Substitutions in an antibody Fv directed at AlpA

Target, the CP4-57 regulatory protein AlpA: MTTQTAPKREVPPIHPSATHASDLQLAARYGVGRATIWRWAQNGRIPQPVKLSPGCTRWRLADLEEWEAAQ

Starting antibody Fv: VH: EVQLVESGGGLVKPGGSLRLSCAASGFTFSKYFMHWVRQAPGKGLEWVSSINKDGIRIYYADSVKGRFTISRDNSGNSLFLQMNSLRVEDTAVYYCARLQRYFPGMTKPGDINNWGQGTLVTVSS VL: QSVLTQTPSASGTPGQRVTISCSGSRSLIGGNAIYWFQQFPGAAPQLLIYRDDQRASGVPARFSGSKSDTSASLAISGLRSEDEAHYYCAAFDTSPYRWVFGGGTKVTVL

Here is the predicted structure of the unmutated complex.
Amino acid sequence: MTTQTAPKREVPPIHPSATHASDLQLAARYGVGRATIWRWAQNGRIPQPVKLSPGCTRWRLADLEEWEAAQ
Amino acid sequence: EVQLVESGGGLVKPGGSLRLSCAASGFTFSKYFMHWVRQAPGKGLEWVSSINKDGIRIYYADSVKGRFTISRDNSGNSLFLQMNSLRVEDTAVYYCARLQRYFPGMTKPGDINNWGQGTLVTVSS
Amino acid sequence: QSVLTQTPSASGTPGQRVTISCSGSRSLIGGNAIYWFQQFPGAAPQLLIYRDDQRASGVPARFSGSKSDTSASLAISGLRSEDEAHYYCAAFDTSPYRWVFGGGTKVTVL
């Protein structure tokens, strides 16, 4: 069967034991678009992301949780 | 009024174990990272361990990793430190602390910082 | 290795200005907020300065903080006998997750 069912473009939920989150996961978490997450980071409004490897940039969930408690 | 009260310190032989407790009141304990910081007699402050609000993200100083276990009971407003395989160099006053990090644009006061009175752990030679 | 190094002692007479230094790497000091704690004998530390130069609530204006890329400073102007204490700088290091404290500076009022 080569026909793709209607694709689910849903963002995987952040696993309870995860240490990092993607831009898509944060966009879903805060109810905004991916571009807004990157704009917030560029403007210093959220904690800065970490480049884990080339092409792999993520946010530390510990940073985000402490930032959320300060809001 | 915020209070943090440590207990469980005492005298123990090298290789022994102790469990420290910290009773929290005056704030919503379950919303904050909590920390253990120790101070050897006549020495400076040393960060030991941190735990996130739900107990899933846990961090240790290299000097205690594998020997100490931080935990919390949010329903009982309590923080714990299980200390195993104790060494003489673990002799210190142990503080329970809420350490607020600064973030740009934060809406809460940036100076939230609370420490208990400390509990003395002595590991005899 | 994240380390904050403080001068071990400083002293002055009442009314004088005392400066305490705290040095470390550019990523640790220049890249992060610096905190200062005051600790009286037999007591827990108390927050004095956060975000490099912001006084905590109730801290007198004679306390001031500043920093550059590799150094932070706490100045006490108009030194008073009640300022005799230990002073610690601190920073939070994100990689790995850890709080880093300086070794402390004992201020003696002569």
């Amino acid at each position: 069967m080569t026909t793709q069912t209607a694709p689910k473009r849903e963002v995987p939920p952040i696993h309870p034991s995860a240490t990092h989150a993607s831009d898509l996961q944060l966009a879903a978490r805060y109810g905004v678009g991916r571009a807004t997450i990157w704009r917030w980071a560029q403007n210093g409004r959220i904690p800065q992301p970490v480049k884990l490897s080339p092409g792999c940039t993520r946010w530390r969930l510990a940073d985000l949780e402490e930032w959320e408690a300060a809001q | 009024e915020v209070q943090l009260v440590e207990s469980g310190g005492g005298l123990v032989k090298p290789g022994g174990s102790l469990r420290l407790s910290c009773a929290a009141s005056g704030f919503t304990f379950s919303k904050y990272f909590m920390h253990w910081v120790r101070q050897a007699p006549g020495k400076g402050l040393e960060w030991v361990s941190s735990i996130n609000k739900d107990g899933i993200r846990i961090y240790y100083a290299d000097s205690v990793k594998g020997r100490f276990t931080i935990s919390r009971d949010n329903s009982g407003n309590s923080l714990f430190l299980q200390m195993n395989s104790l060494r003489v160099e673990d002799t210190a006053v142990y503080y329970c602390a809420r350490l607020q990090r600064y973030f740009p644009g934060m809406t809460k006061p940036g100076d939230i910082n609370n420490w208990g009175q400390g509990t003395l752990v002595t590991v005899s030679s | 290795q994240s380390v904050l190094t403080q001068t071990p002692s400083a002293s002055g007479t009442p009314g004088q200005r005392v400066t305490i230094s705290c040095s470390g790497s550019r990523s640790l000091i220049g890249g992060n907020a610096i905190y200062w704690f005051q600790q009286f004998p037999g007591a827990a530390p108390q927050l004095l300065i956060y975000r490099d130069d912001q006084r905590a609530s109730g801290v007198p204006a004679r306390f001031s903080g500043s920093k550059s890329d590799t150094s932070a400073s706490l100045a006490i102007s108009g030194l008073r006998s009640e300022d005799e204490a230990h002073y610690y700088c601190a920073a939070f290091d994100t990689s790995p997750y850890r709080w880093v404290f300086g070794g402390g500076t004992k201020v003696t009022v002569l």

The site centres on AlpA's acidic helix, Leu61 to Ala70, and nearby loops. Numbering is sequential along each chain, and residues without a heavy-chain or light-chain label are AlpA's, except in the closing advice, where the chain is named once per group. All structures and outcomes here are computed predictions, not laboratory measurements. Each mutant is made from, and compared with, the best design so far.

Problem: Do heavy-chain Lys53 to His, heavy-chain Tyr59 to Asp and light-chain Tyr97 to Leu together improve binding?

Solution: No, they are a large predicted step backward. Originally the lysine pairs with Glu65, both tyrosines rest against Ala62, and light-chain Tyr97 hydrogen-bonds to Glu66. The mutant cannot be placed reliably, and no single substitution can be blamed.

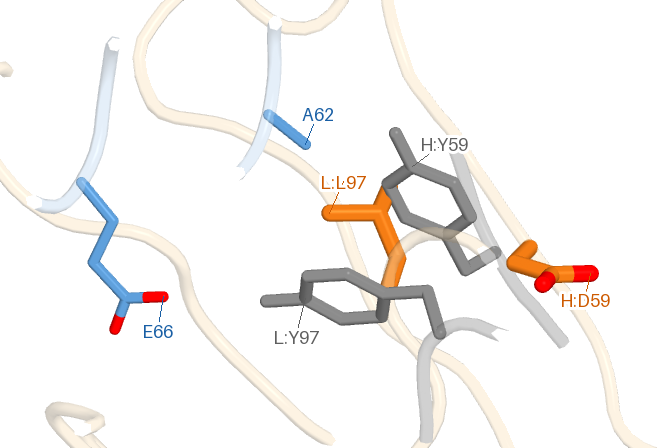
Light-chain Tyr97 to Leu and heavy-chain Tyr59 to Asp near Ala62 and Glu66, with old side chains gray, new ones orange and target residues blue. Dashes in these pictures mark polar contacts in a single prediction; the text goes by what most predictions agree on, which may be fewer bonds.

Problem: What do heavy-chain Phe33 to His, heavy-chain Arg57 to Glu and light-chain Ser95 to Tyr do to affinity?

Solution: They reduce predicted affinity sharply, leaving the binding position uncertain. The phenylalanine originally covers the helix, the arginine pairs with Glu65, and the serine grazes Arg60. Reversing a charge beside Glu65 is one plausible cause among several.

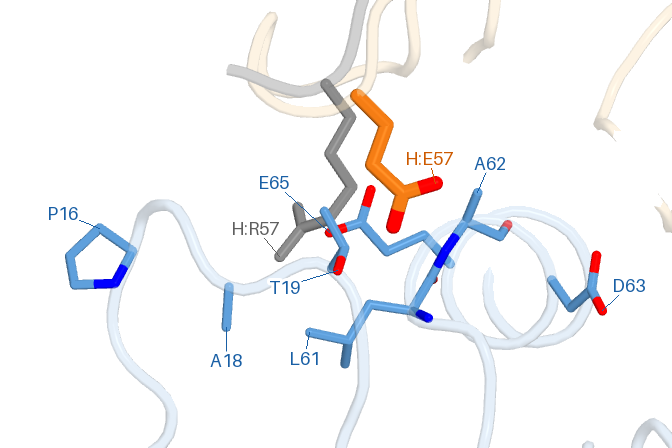
Heavy-chain Arg57 to Glu, overlaid on the earlier pose near Ala18, Leu61 and Glu65.

Problem: Would the antibody bind better or worse after heavy-chain Arg101 to Lys?

Solution: Worse, by prediction. This CDR-H3 arginine forms salt bridges with Asp63 and Glu66, whereas the lysine mutant has no dependable placement. Charge is preserved, so arginine's reach and broad hydrogen-bonding tip probably matter.

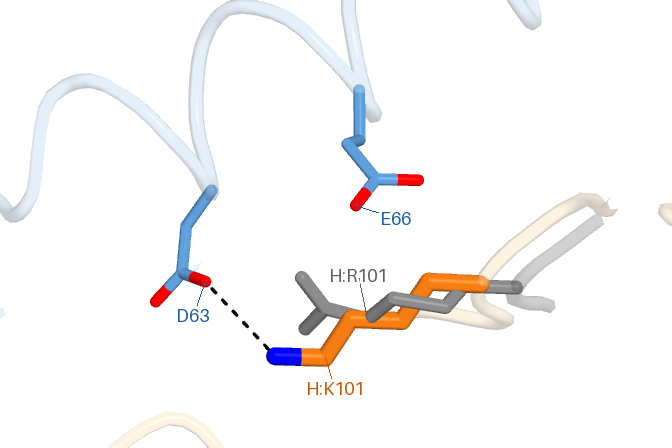
Heavy-chain Arg101 to Lys beside Asp63 and Glu66.

Problem: If we change heavy-chain Phe33 to Glu, do we lose affinity?

Solution: Yes, predicted affinity falls steeply. The CDR-H1 ring lies across Ala62, Glu65 and Glu66, and no clear complex emerges without it. Glutamate likely both sacrifices packing and repels the acidic helix.

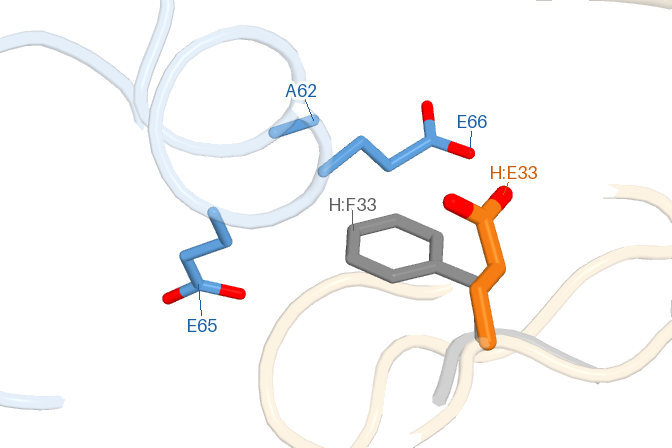
Heavy-chain Phe33 to Glu, overlaid on the earlier pose by Ala62, Glu65 and Glu66.

Problem: Is heavy-chain Asn52 to Phe an upgrade or a downgrade?

Solution: A large predicted downgrade. This CDR-H2 asparagine hydrogen-bonds to Glu65, which phenylalanine's side chain cannot do. The mutant's placement is unresolved, perhaps also because the ring is too bulky.

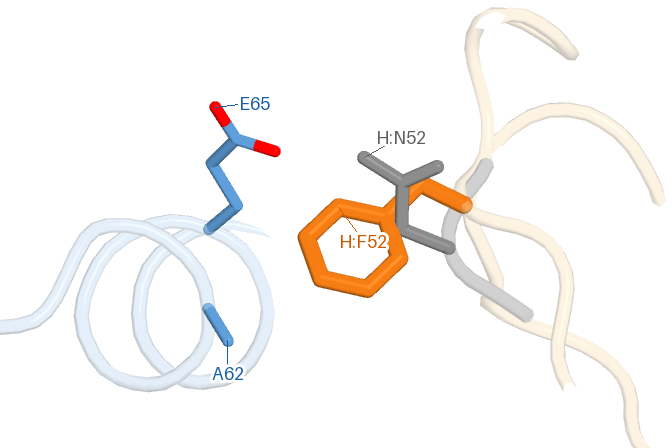
Heavy-chain Asn52 to Phe near Ala62 and Glu65.

Problem: Is heavy-chain Lys108 to Leu an improvement?

Solution: No, it is predicted to be on par. The CDR-H3 lysine touches Ala70 and shares a backbone hydrogen bond with it, while leucine makes no lasting contact. Those interactions appear dispensable.

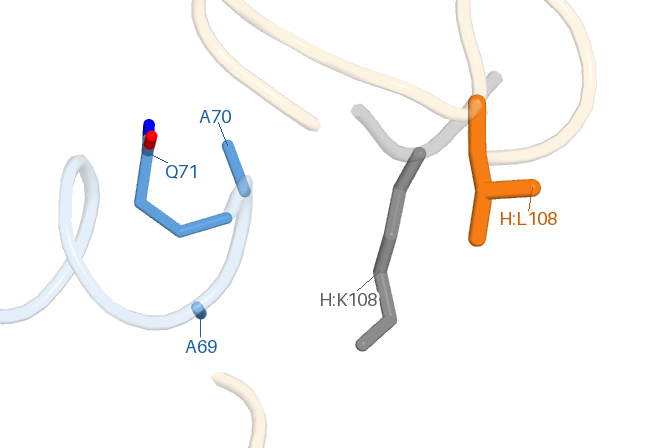
Heavy-chain Lys108 to Leu near Ala69, Ala70 and Gln71.

Problem: What does heavy-chain Ile112 to Lys do to affinity?

Solution: It raises predicted affinity, so it is carried forward. Neither side chain at this CDR-H3 position steadily touches AlpA. Elsewhere, heavy-chain Lys31 meets Ala69, heavy-chain Arg57 meets Ala62, and heavy-chain Lys108 trades Ala70 for the Gln71 backbone. The benefit may be indirect, through loop shape or added positive charge.

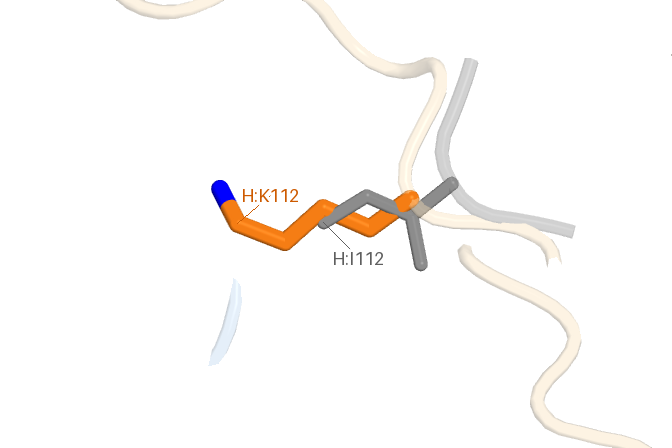
Heavy-chain Ile112 to Lys, with no target residue close enough to draw.

Problem: Would binding be better or worse after heavy-chain Leu99 to Gln?

Solution: Much worse, in the prediction. The CDR-H3 leucine only brushes Glu66, yet the mutant finds no reliable position. So slight a contact explains little; the leucine may instead support the loop.

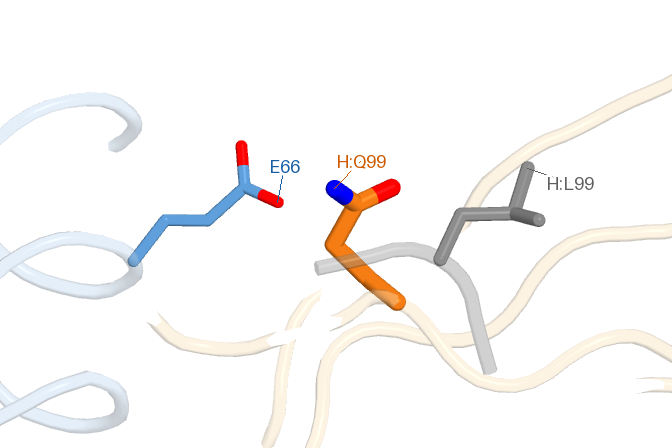
Heavy-chain Leu99 to Gln, overlaid on the earlier pose near Glu66.

Problem: If we change light-chain Gln54 to Lys, do we lose affinity?

Solution: No, predicted affinity is kept. Neither residue at this CDR-L2 position engages AlpA, and extra positive charge here brings no evident benefit. The substitution is not retained.

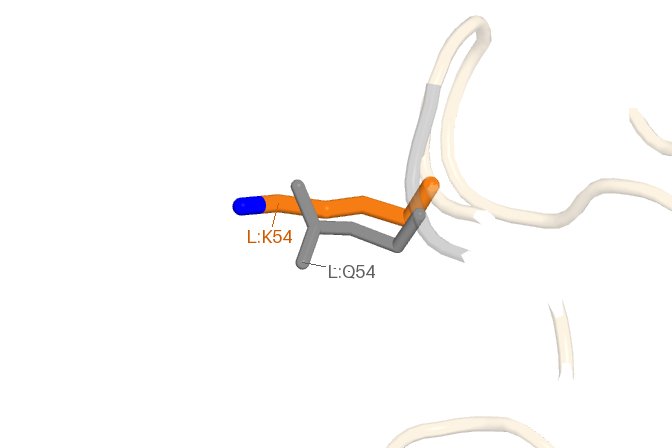
Light-chain Gln54 to Lys, with no target residue within drawing range.

Problem: Is heavy-chain Tyr59 to Arg an upgrade or a downgrade?

Solution: A predicted downgrade. The CDR-H2 tyrosine now just skims Ala62, and arginine loses even that. Contacts with Ala69 and Gln71 disappear, and heavy-chain Asp54 approaches the like-charged Glu65. The ring may help seat the antibody.

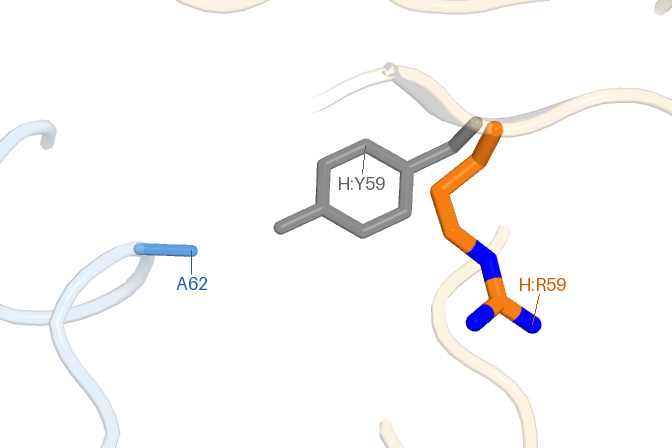
Heavy-chain Tyr59 to Arg near Ala62.

Problem: Is heavy-chain Asn52 to Tyr an improvement?

Solution: No, it is a major predicted setback, with no trustworthy placement. Tyrosine could in principle replace asparagine's hydrogen bond to Glu65, but it fares as poorly as phenylalanine, suggesting that space is tight.

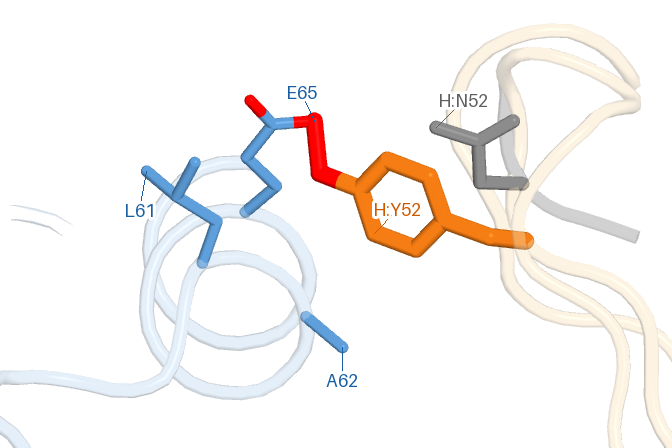
Heavy-chain Asn52 to Tyr near Leu61, Ala62 and Glu65.

Problem: What do heavy-chain Lys53 to Arg, heavy-chain Tyr59 to Phe and light-chain Gln54 to Lys do to affinity?

Solution: They greatly reduce predicted affinity. The arginine extends lysine's pairing with Glu65 to Glu68, the phenylalanine sits more firmly on Ala62, and the light-chain lysine stays clear of AlpA. Heavy-chain Asp54 nears Glu65 and heavy-chain Lys31 leaves Ala69, but the contacts hardly explain so large a drop.

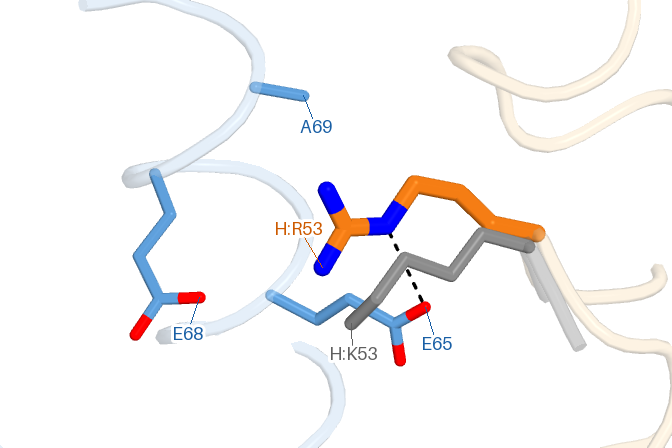
Heavy-chain Lys53 to Arg near Glu65, Glu68 and Ala69.

Problem: Would binding be better or worse after heavy-chain Tyr59 to Val?

Solution: Far worse, by prediction. Valine gives up tyrosine's light touch on Ala62, light-chain Tyr97 switches its hydrogen bonding from Glu66 to Asp63, and heavy-chain Lys108 releases Gln71. A short hydrophobic side chain seems a poor stand-in for the ring.

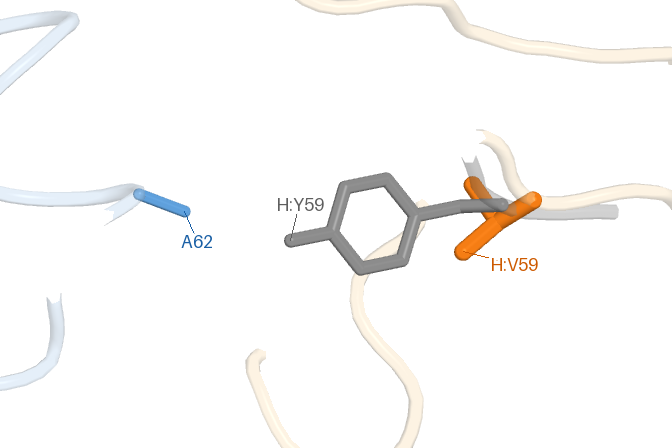
Heavy-chain Tyr59 to Val near Ala62.

Problem: If we change heavy-chain Arg101 to His, do we lose affinity?

Solution: Yes, predicted affinity falls heavily. Histidine still reaches Asp63 and Glu66, but hydrogen bonds replace the salt bridges, and heavy-chain Met106 leaves Ala70. Together with the lysine result, this suggests that both arginine's charge and its shape matter.

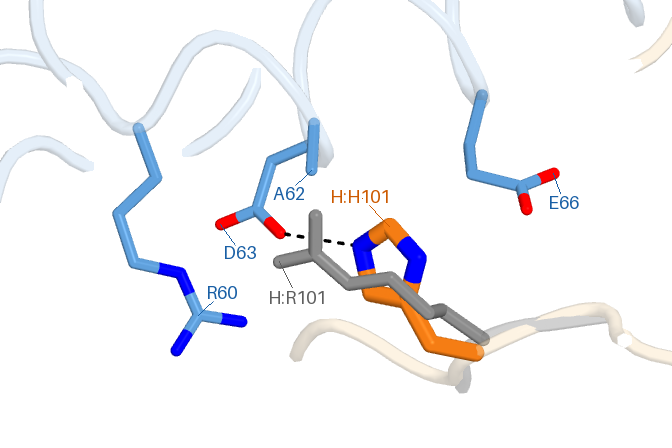
Heavy-chain Arg101 to His near Asp63 and Glu66, with the old binder overlaid on the new pose.

Problem: Are heavy-chain Gly105 to Gln, heavy-chain Met106 to Glu and light-chain Ser95 to Arg together an upgrade or a downgrade?

Solution: A severe predicted downgrade. The glutamine turns a faint contact with Gly44 into a hydrogen bond to its backbone, but the glutamate abandons methionine's packing against Ala70. The arginine replaces serine's hydrogen bond to Arg60 with a like-charge encounter. These losses may outweigh the gain, though their shares are unknown.

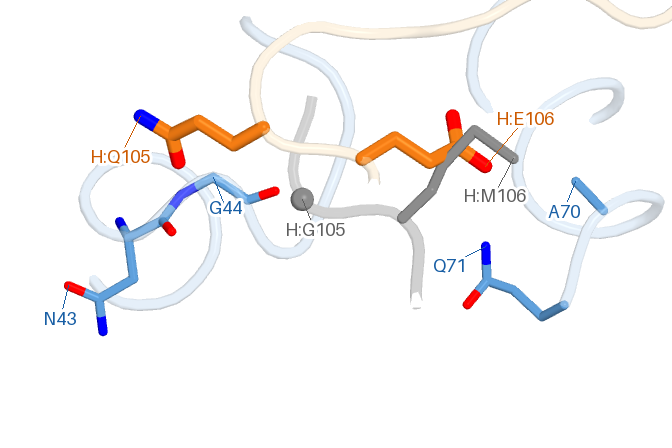
Heavy-chain Gly105 to Gln and Met106 to Glu near Gly44, Ala70 and Gln71, with the old binder overlaid on the new pose.

Problem: Do heavy-chain Lys53 to Arg, heavy-chain Tyr59 to Phe and light-chain Asp53 to Asn together improve binding?

Solution: Yes, this is a predicted improvement, and all three are kept. The arginine again pairs with Glu65 and Glu68, though still near the positive Arg29, and the phenylalanine settles against Ala62. Light-chain position 53 remains out of contact, while light-chain Thr94 gains a hydrogen bond to Asp63. The same heavy-chain pair fares badly alongside light-chain Gln54 to Lys, so context evidently matters and no substitution earns individual credit.

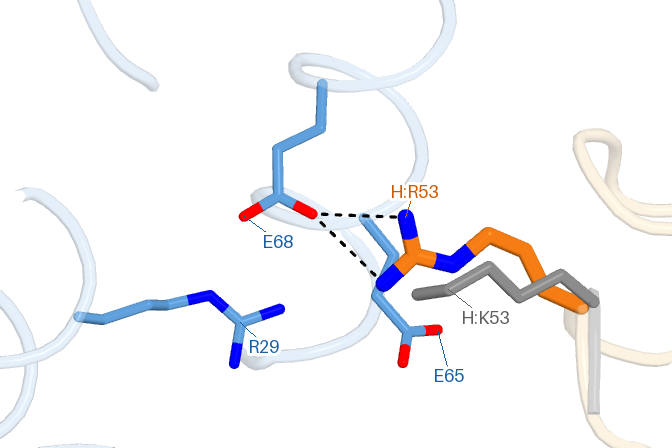
Heavy-chain Lys53 to Arg near Arg29, Glu65 and Glu68.

Problem: What does heavy-chain Arg57 to Tyr do to affinity?

Solution: It reduces predicted affinity markedly. Tyrosine preserves this CDR-H2 arginine's contacts with Leu61 and the Ala18 backbone, adding Thr19 and Ala62, but forfeits the Glu65 salt bridge. Heavy-chain Ile56 also leaves Pro16. Extra packing apparently cannot replace the charge pair.

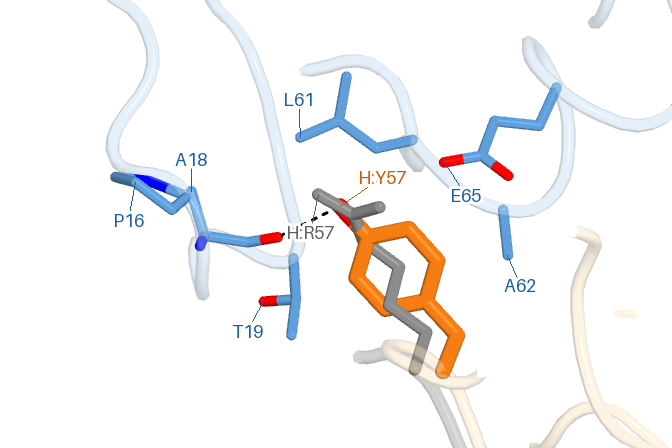
Heavy-chain Arg57 to Tyr near Ala18, Thr19, Leu61 and Glu65.

The best design overall carries heavy-chain Lys53 to Arg, Tyr59 to Phe and Ile112 to Lys, plus light-chain Asp53 to Asn. It is predicted to bind far better than the start, with moderate confidence in its interface.

Final design: VH: EVQLVESGGGLVKPGGSLRLSCAASGFTFSKYFMHWVRQAPGKGLEWVSSINRDGIRIFYADSVKGRFTISRDNSGNSLFLQMNSLRVEDTAVYYCARLQRYFPGMTKPGDKNNWGQGTLVTVSS VL: QSVLTQTPSASGTPGQRVTISCSGSRSLIGGNAIYWFQQFPGAAPQLLIYRDNQRASGVPARFSGSKSDTSASLAISGLRSEDEAHYYCAAFDTSPYRWVFGGGTKVTVL

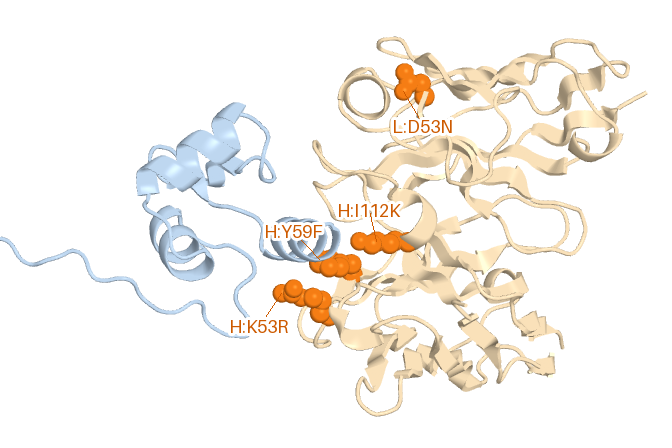
The final complex, with AlpA pale blue, the antibody pale orange and side chains differing from the start as orange spheres.

The predictions favor positive charge placed precisely against AlpA's acidic helix: heavy-chain Arg101 at Asp63 and Glu66, heavy-chain Arg57 at Glu65, and, in the right combination, heavy-chain Arg53 at Glu65 and Glu68. On the heavy chain they also favor rings at positions 33 and 59 over AlpA's Ala62, a small polar Asn52, Leu99 left intact, and Lys112 outside the contact surface. Heavy-chain Phe103 and Met106 and light-chain Thr94, Ser95 and Tyr97 complete the interface, though none is tested alone.

The predictions argue against acidic side chains facing the helix, bulky rings at heavy-chain position 52, and replacing the salt-bridging arginines, even where the replacement adds contacts.